# Designing a minibinder against a glutaredoxin domain-containing protein

Target, a glutaredoxin domain-containing protein: MPKVTIYTTPTCVYCKMTKDFFKENNVTYEEKDVSVDAAARDEMVAKSNQMGVPVIDIDGELTIGFDKERILKLLNINK

Starting binder: DLAEELIDLYRRAAGASPEERRRLRREARRVRRRLRAGGNPYRAILRYFRRRGLSEDEFWEIAASAPPRNEEQEVLFFDNQARLYGEYFPLQ

A model of the two together, with the target as the first chain:
Amino acid sequence: MPKVTIYTTPTCVYCKMTKDFFKENNVTYEEKDVSVDAAARDEMVAKSNQMGVPVIDIDGELTIGFDKERILKLLNINK
Amino acid sequence: DLAEELIDLYRRAAGASPEERRRLRREARRVRRRLRAGGNPYRAILRYFRRRGLSEDEFWEIAASAPPRNEEQEVLFFDNQARLYGEYFPLQ
Repeated sequence: MPKVTIYTTPTCVYCKMTKDFFKENNVTYEEKDVSVDAAARDEMVAKSNQMGVPVIDIDGELTIGFDKERILKLLNINK
Repeated sequence: DLAEELIDLYRRAAGASPEERRRLRREARRVRRRLRAGGNPYRAILRYFRRRGLSEDEFWEIAASAPPRNEEQEVLFFDNQARLYGEYFPLQ
């Protein structure tokens, strides 16, 4: 199973959409709240070179925002 | 100031009728596009927060959302921004 990390804030609607999508597909993920965790915030900005959430890291491949098509491709989920 | 203009649109949307919210949403989308064309929209909004005495943590809580990717996301994004800015910056 791929290692999945998402960088979120508690008020981000796309972050909620992403987490709901992961639950629907039984994806295990680690969540980092950048609104209160300065180290996670710095990590996200350094990796993605931008400030928007969610940032979704699947085995080192980044997706910015809730791009369902790209996430499905990176998770190798087919129907 | 495009950031101030954008935030004012969100503040006005917080108490608006459904028809007025749709109008404000379209206008806010245009302002967001102009902010992106001018460089880094997050830094422009962060400057606005600093002028109002708000912390960087509050910026990350309210304003750090990635841009919407489709019309469904546009509606969800706008409604959420209107709610948050209405709570933090209510109109007088």

Every structure and every effect on binding described here is computed, not measured.

1. Binder loop residue A64 makes a backbone hydrogen bond with target V53, S65 only grazes the target, and F77 rests against target Y14. Would A64→N + S65→T + F77→L be a step backward? No, it is a large predicted step forward, and this design becomes the parent sequence. N64 keeps the V53 bond and adds one to the backbone of target M51. T65 settles against Y14, while L77 mostly withdraws and binder L76 loses target V13. A better-anchored loop probably helps, though no single swap can take the credit.

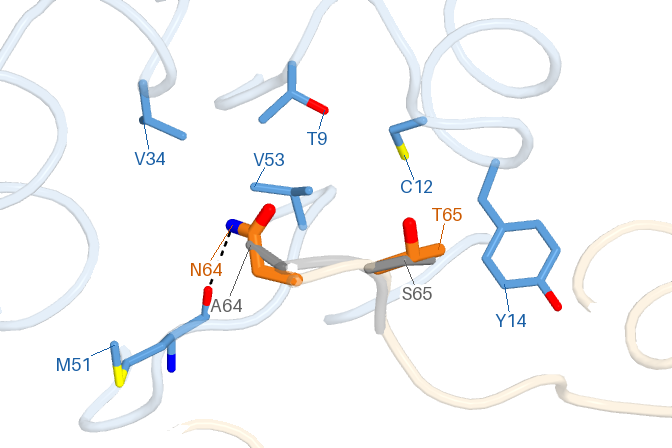
A64→N and S65→T near target Y14, M51 and V53, with old side chains gray, new ones orange and target residues blue. Each close-up shows one of several predicted models, with close polar atoms joined by dashes; the text goes by what most predictions agree on, which may be fewer bonds.

2. The binder's E61 bonds through its backbone to target T11, while Q73 lies against target Y14 and hydrogen-bonds to it and to the backbone of target F66. Does E61→T + Q73→E favour binding or disfavour it? Neither, the prediction suggests, so the parent sequence stays. The T11 and Y14 contacts survive. The F66 bond goes, plausibly because glutamate lacks glutamine's amide donor, and binder W60 loses target V34 and M44, all at little apparent cost.

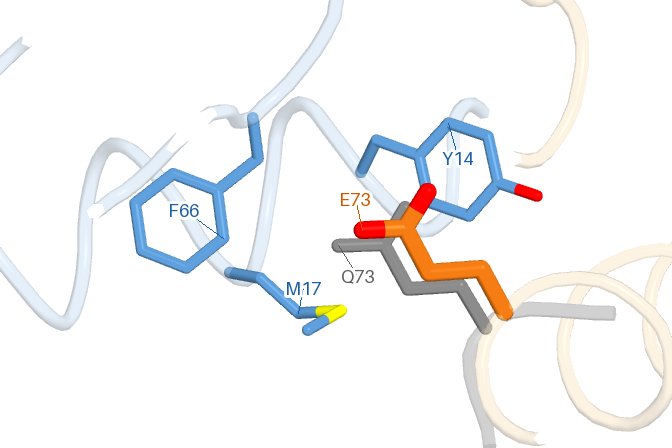
Q73→E beside target Y14, M17 and F66.

3. Binder N40 just brushes target M51, and E61 has its backbone bond to target T11. Should we expect N40→D + E61→R to boost binding? Yes, a boost is predicted, and both swaps enter the parent sequence. D40 has no lasting target contact and R61 keeps the same backbone bond, so the contacts do not explain the gain.

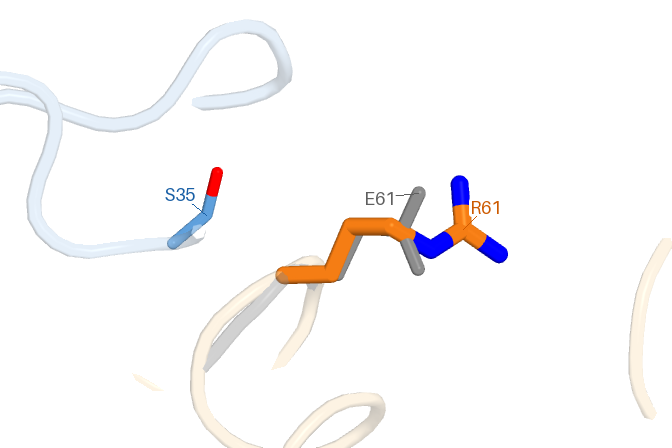
E61→R near target S35.

4. On the binder, F59 leans on target M51, and loop residue R69 forms a salt bridge with target D67. How does F59→L + R69→K fare against the parent sequence? It fares far worse in the model and is set aside. L59 loses M51, and binder N64 loses its bond to that residue. K69 touches target G65 and D67 and bonds to the I64 backbone, but makes no salt bridge. Keeping a residue greasy or positive may not suffice when its shape changes.

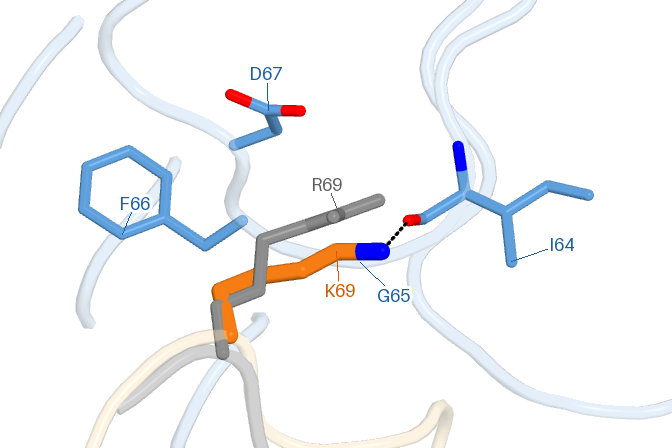
R69→K beside target I64, G65, F66 and D67.

5. Binder R61 and A66 use their backbones to bond to target T11 and V53 respectively, and E74 skims target Y14. If we introduce R61→Y + A66→R + E74→A, does binding go down? Yes, predicted binding drops sharply, and no reliable arrangement of the complex emerges. With no contacts to read, one guess is that arginine is too large where the loop hugs V53.

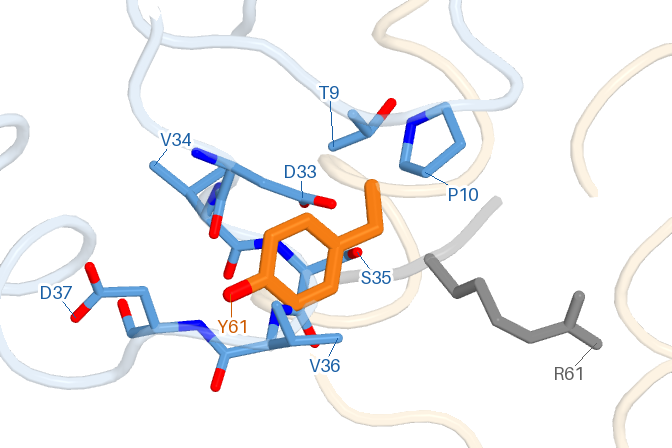
R61→Y, overlaid on the parent sequence's pose, near target P10, D33, V34 and S35.

6. Binder F59 contacts target M51, while I62 and E74 hardly reach target T11 and Y14. Would F59→L + I62→V + E74→P set the binder back? Yes, modelled binding worsens greatly, and the binder's placement becomes uncertain. Proline may disrupt the helix that faces Y14, and F59→L may cost the M51 contact as it did in design 4.

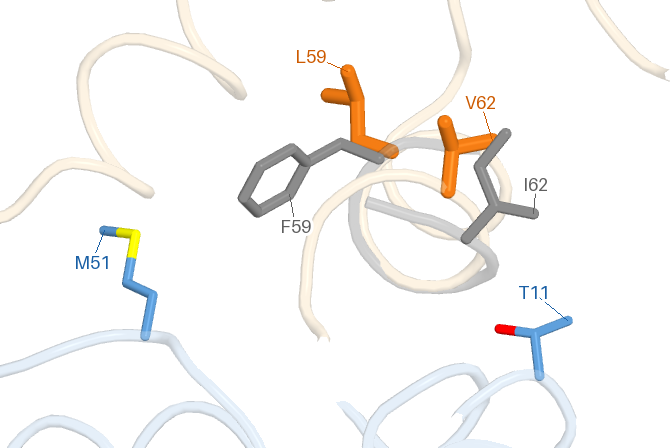
F59→L and I62→V with target T11 and M51.

7. The binder's Y42 covers target M51 and G52, R69 pairs with target D67, and L76 meets target M17. Does Y42→P + R69→W + L76→D help or hinder binding? It hinders predicted binding, so the parent sequence stands. P42 keeps only M51. W69 spreads over target G65, F66 and D67 and bonds to the I64 backbone, but cannot form a salt bridge. D76 puts a charge against oily M17. These changes probably outweigh new contacts from binder D40 and L46.

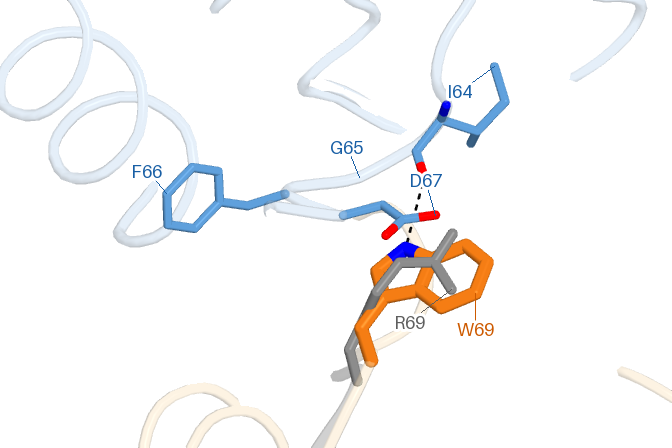
R69→W against target I64, G65, F66 and D67.

8. Binder Y42 lies over target M51 and G52, and A66 shares a backbone bond with target V53. Is Y42→A + A66→P likely to strengthen binding? No, expect a steep decline. A42 no longer reaches G52. P66 touches target G52, V53 and I64, but the backbone bond is gone, as is the bond from binder N64 to M51. Proline has no backbone NH to donate, which may make it a poor fit here.

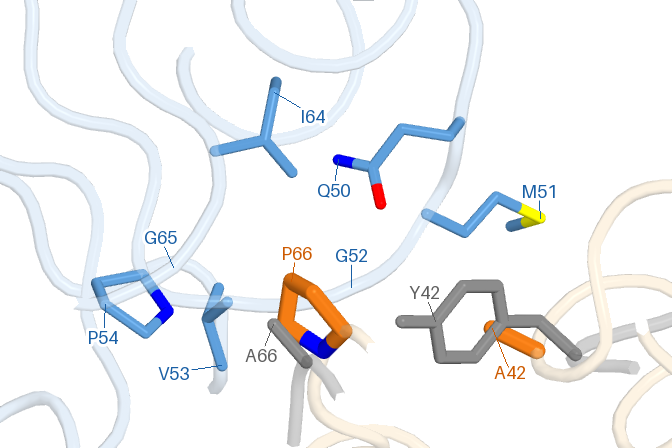
A66→P and Y42→A around target M51, G52, V53 and I64.

9. In the binder's loop, N64 bonds to target M51 and V53, A66 also bonds to V53, and P68 grazes target Y14. How does N64→I + A66→L + P68→V compare with the parent sequence? It is predicted to fare much worse. I64 now touches target C12, L66 touches target Y14, G52, V53 and P54, and V68 stays peripheral. The hydrogen bonds at 64 and 66 vanish, suggesting that bulkier side chains push the loop out of position.

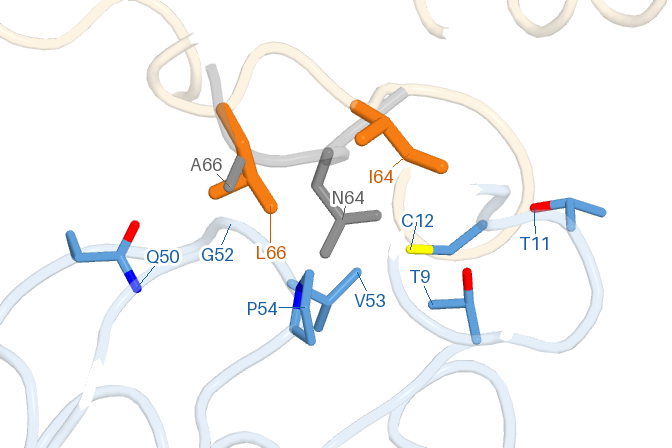
A66→L and N64→I near target C12, G52, V53 and P54.

10. Binder R43 sits at the fringe of target M51, and A66 holds the backbone of target V53. If we make R43→Y + A66→I, does binding fall? Yes, the computed fall is large, and the model cannot place the binder with confidence. R43→Y may contribute, but the result fits the idea that position 66 has little room.

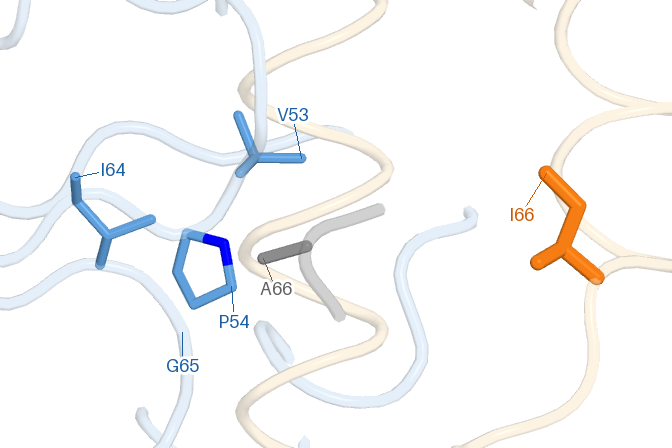
A66→I, overlaid on the parent sequence's pose, beside target V53, P54, I64 and G65.

11. The binder's Y42 rests on target M51 and G52, and P68 makes glancing contact with target Y14. Would Y42→F + P68→V be a step backward? Yes, a long one by prediction. F42 keeps both contacts, but V68 shifts onto target G65 and D67. Binder R69 loses its salt bridge, and W60 loses target V34 and M44. Proline may have been holding the loop in shape, though the missing tyrosine hydroxyl could also matter.

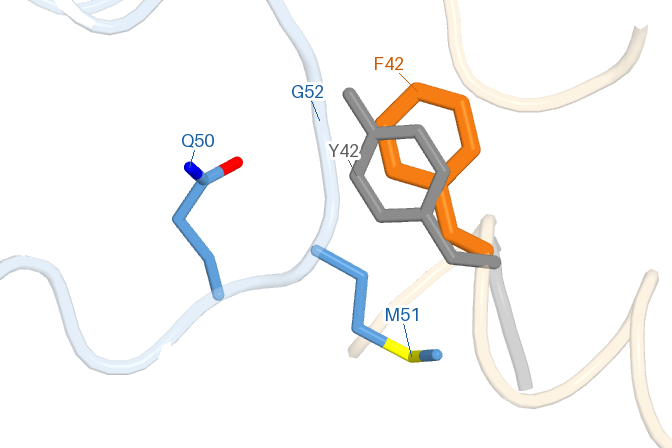
Y42→F beside target Q50, M51 and G52.

12. Binder L46 and P68 only skim target M51 and Y14, whereas R69 pairs with target D67. Does L46→F + P68→L + R69→F favour binding or disfavour it? The model strongly disfavours it. F46 gains contact with M51 and L68 stays marginal, but F69 has no stable hold on the target. Losing both the charge pair and the rigid proline is a likely cause.

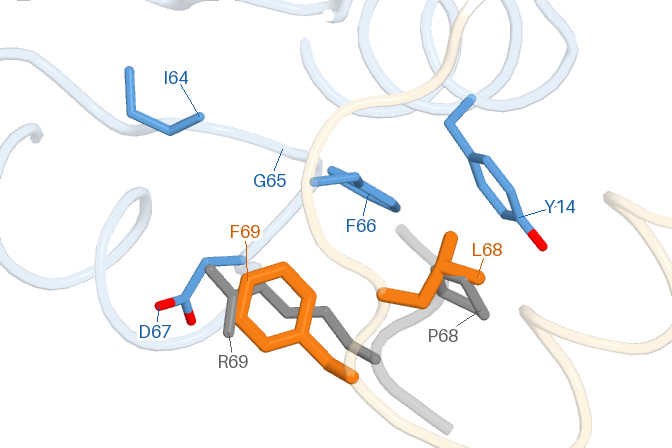
R69→F and P68→L near target Y14, F66 and D67.

13. Binder N64 bonds to the backbones of target M51 and V53, and P68 lies at the edge of target Y14. Should we expect a boost from N64→A + P68→K? No, a large decline is predicted. A64 keeps the V53 bond but has no amide to offer M51, and K68 adds nothing firm. This supports a role for asparagine in design 1, although losing the proline could also be responsible.

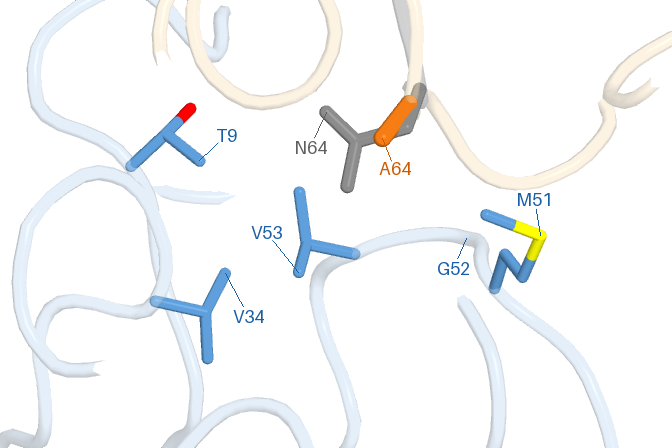
N64→A beside target M51, G52 and V53.

14. Binder R43 scarcely meets target M51, while helix residue N80 bonds to the backbone of target T11 and touches V13. How does R43→N + N80→A fare? Far worse than the parent sequence in the prediction, with no dependable model of the complex. Alanine cannot make a side-chain hydrogen bond, so an anchor may be lost, but R43→N cannot be excluded.

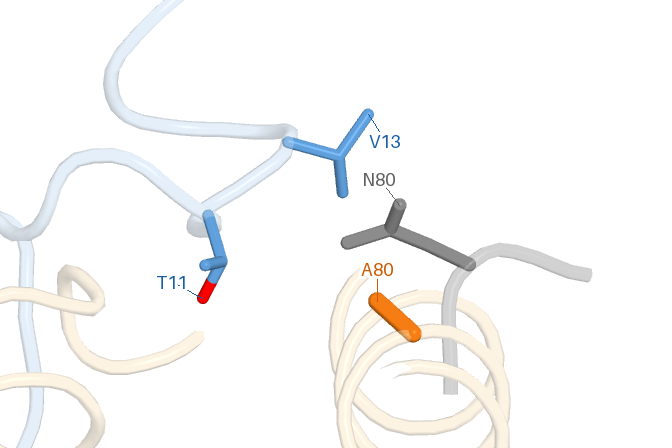
N80→A, overlaid on the parent sequence's pose, near target T11 and V13.

15. The binder's R69 bridges to target D67, and N80 holds target T11 and V13. If we introduce R69→T + N80→Y, does binding go down? Yes, the predicted drop is severe, and the binding arrangement is left unresolved. Threonine is short and uncharged, and tyrosine is much bulkier than asparagine, so both polar anchors may be disturbed.

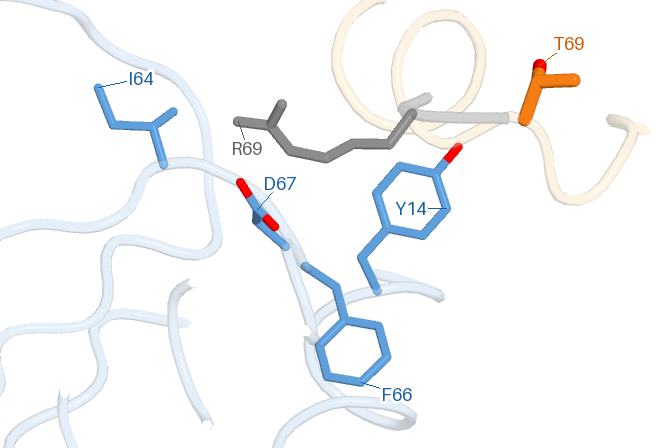
R69→T, overlaid on the parent sequence's pose, near target I64, F66 and D67.

16. Binder R69 pairs with target D67, Q73 engages target Y14 and F66, and L76 touches target M17. Would R69→S + Q73→R + L76→F be a setback? Yes, computed binding worsens greatly. S69 hardly reaches D67, and R73 keeps Y14 but loses the F66 bond. F76 spreads across target V13, Y14 and M17, yet this extra packing apparently cannot offset the losses, of which the salt bridge seems the more important.

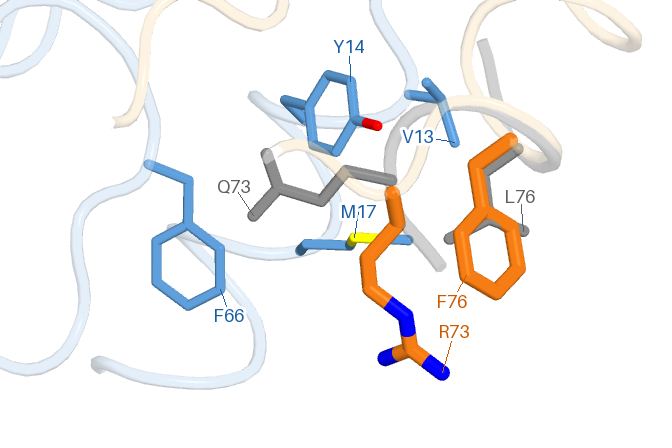
Q73→R and L76→F beside target V13, Y14, M17 and F66.

The best binder is design 3, which carries N40→D + E61→R + A64→N + S65→T + F77→L and is predicted to bind far better than the start.

Final sequence: DLAEELIDLYRRAAGASPEERRRLRREARRVRRRLRAGGDPYRAILRYFRRRGLSEDEFWRIANTAPPRNEEQEVLLFDNQARLYGEYFPLQ

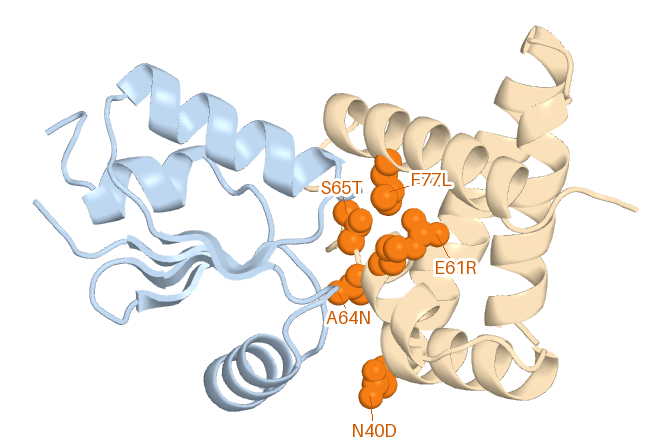
The final complex, with the target pale blue, the binder pale orange and side chains that differ from the start as orange spheres.

The predictions favour a binder loop that hydrogen-bonds to the target's backbone at M51 and V53. That suggests asparagine at binder position 64, a small alanine at 66 and a shape-holding proline at 68. Threonine at 65 contacts target Y14, and arginine at 69 pairs with target D67.

Around the loop, the favoured binder sets aromatic Y42, F59 and W60 against target M51, with D57 forming a salt bridge to target R41. Its Q73, L76, N80 and L84 cover the target's T11, V13, Y14 and M17, with the N80 amide bonding to the T11 backbone. Position 61 bonds through its backbone and accepts several side chains.

Because the swaps came in groups, these preferences are inferences. The predictions argue against bulk or proline at 66, against replacing N64, P68, R69 or N80, and against trading the loop's polar contacts for more hydrophobic packing.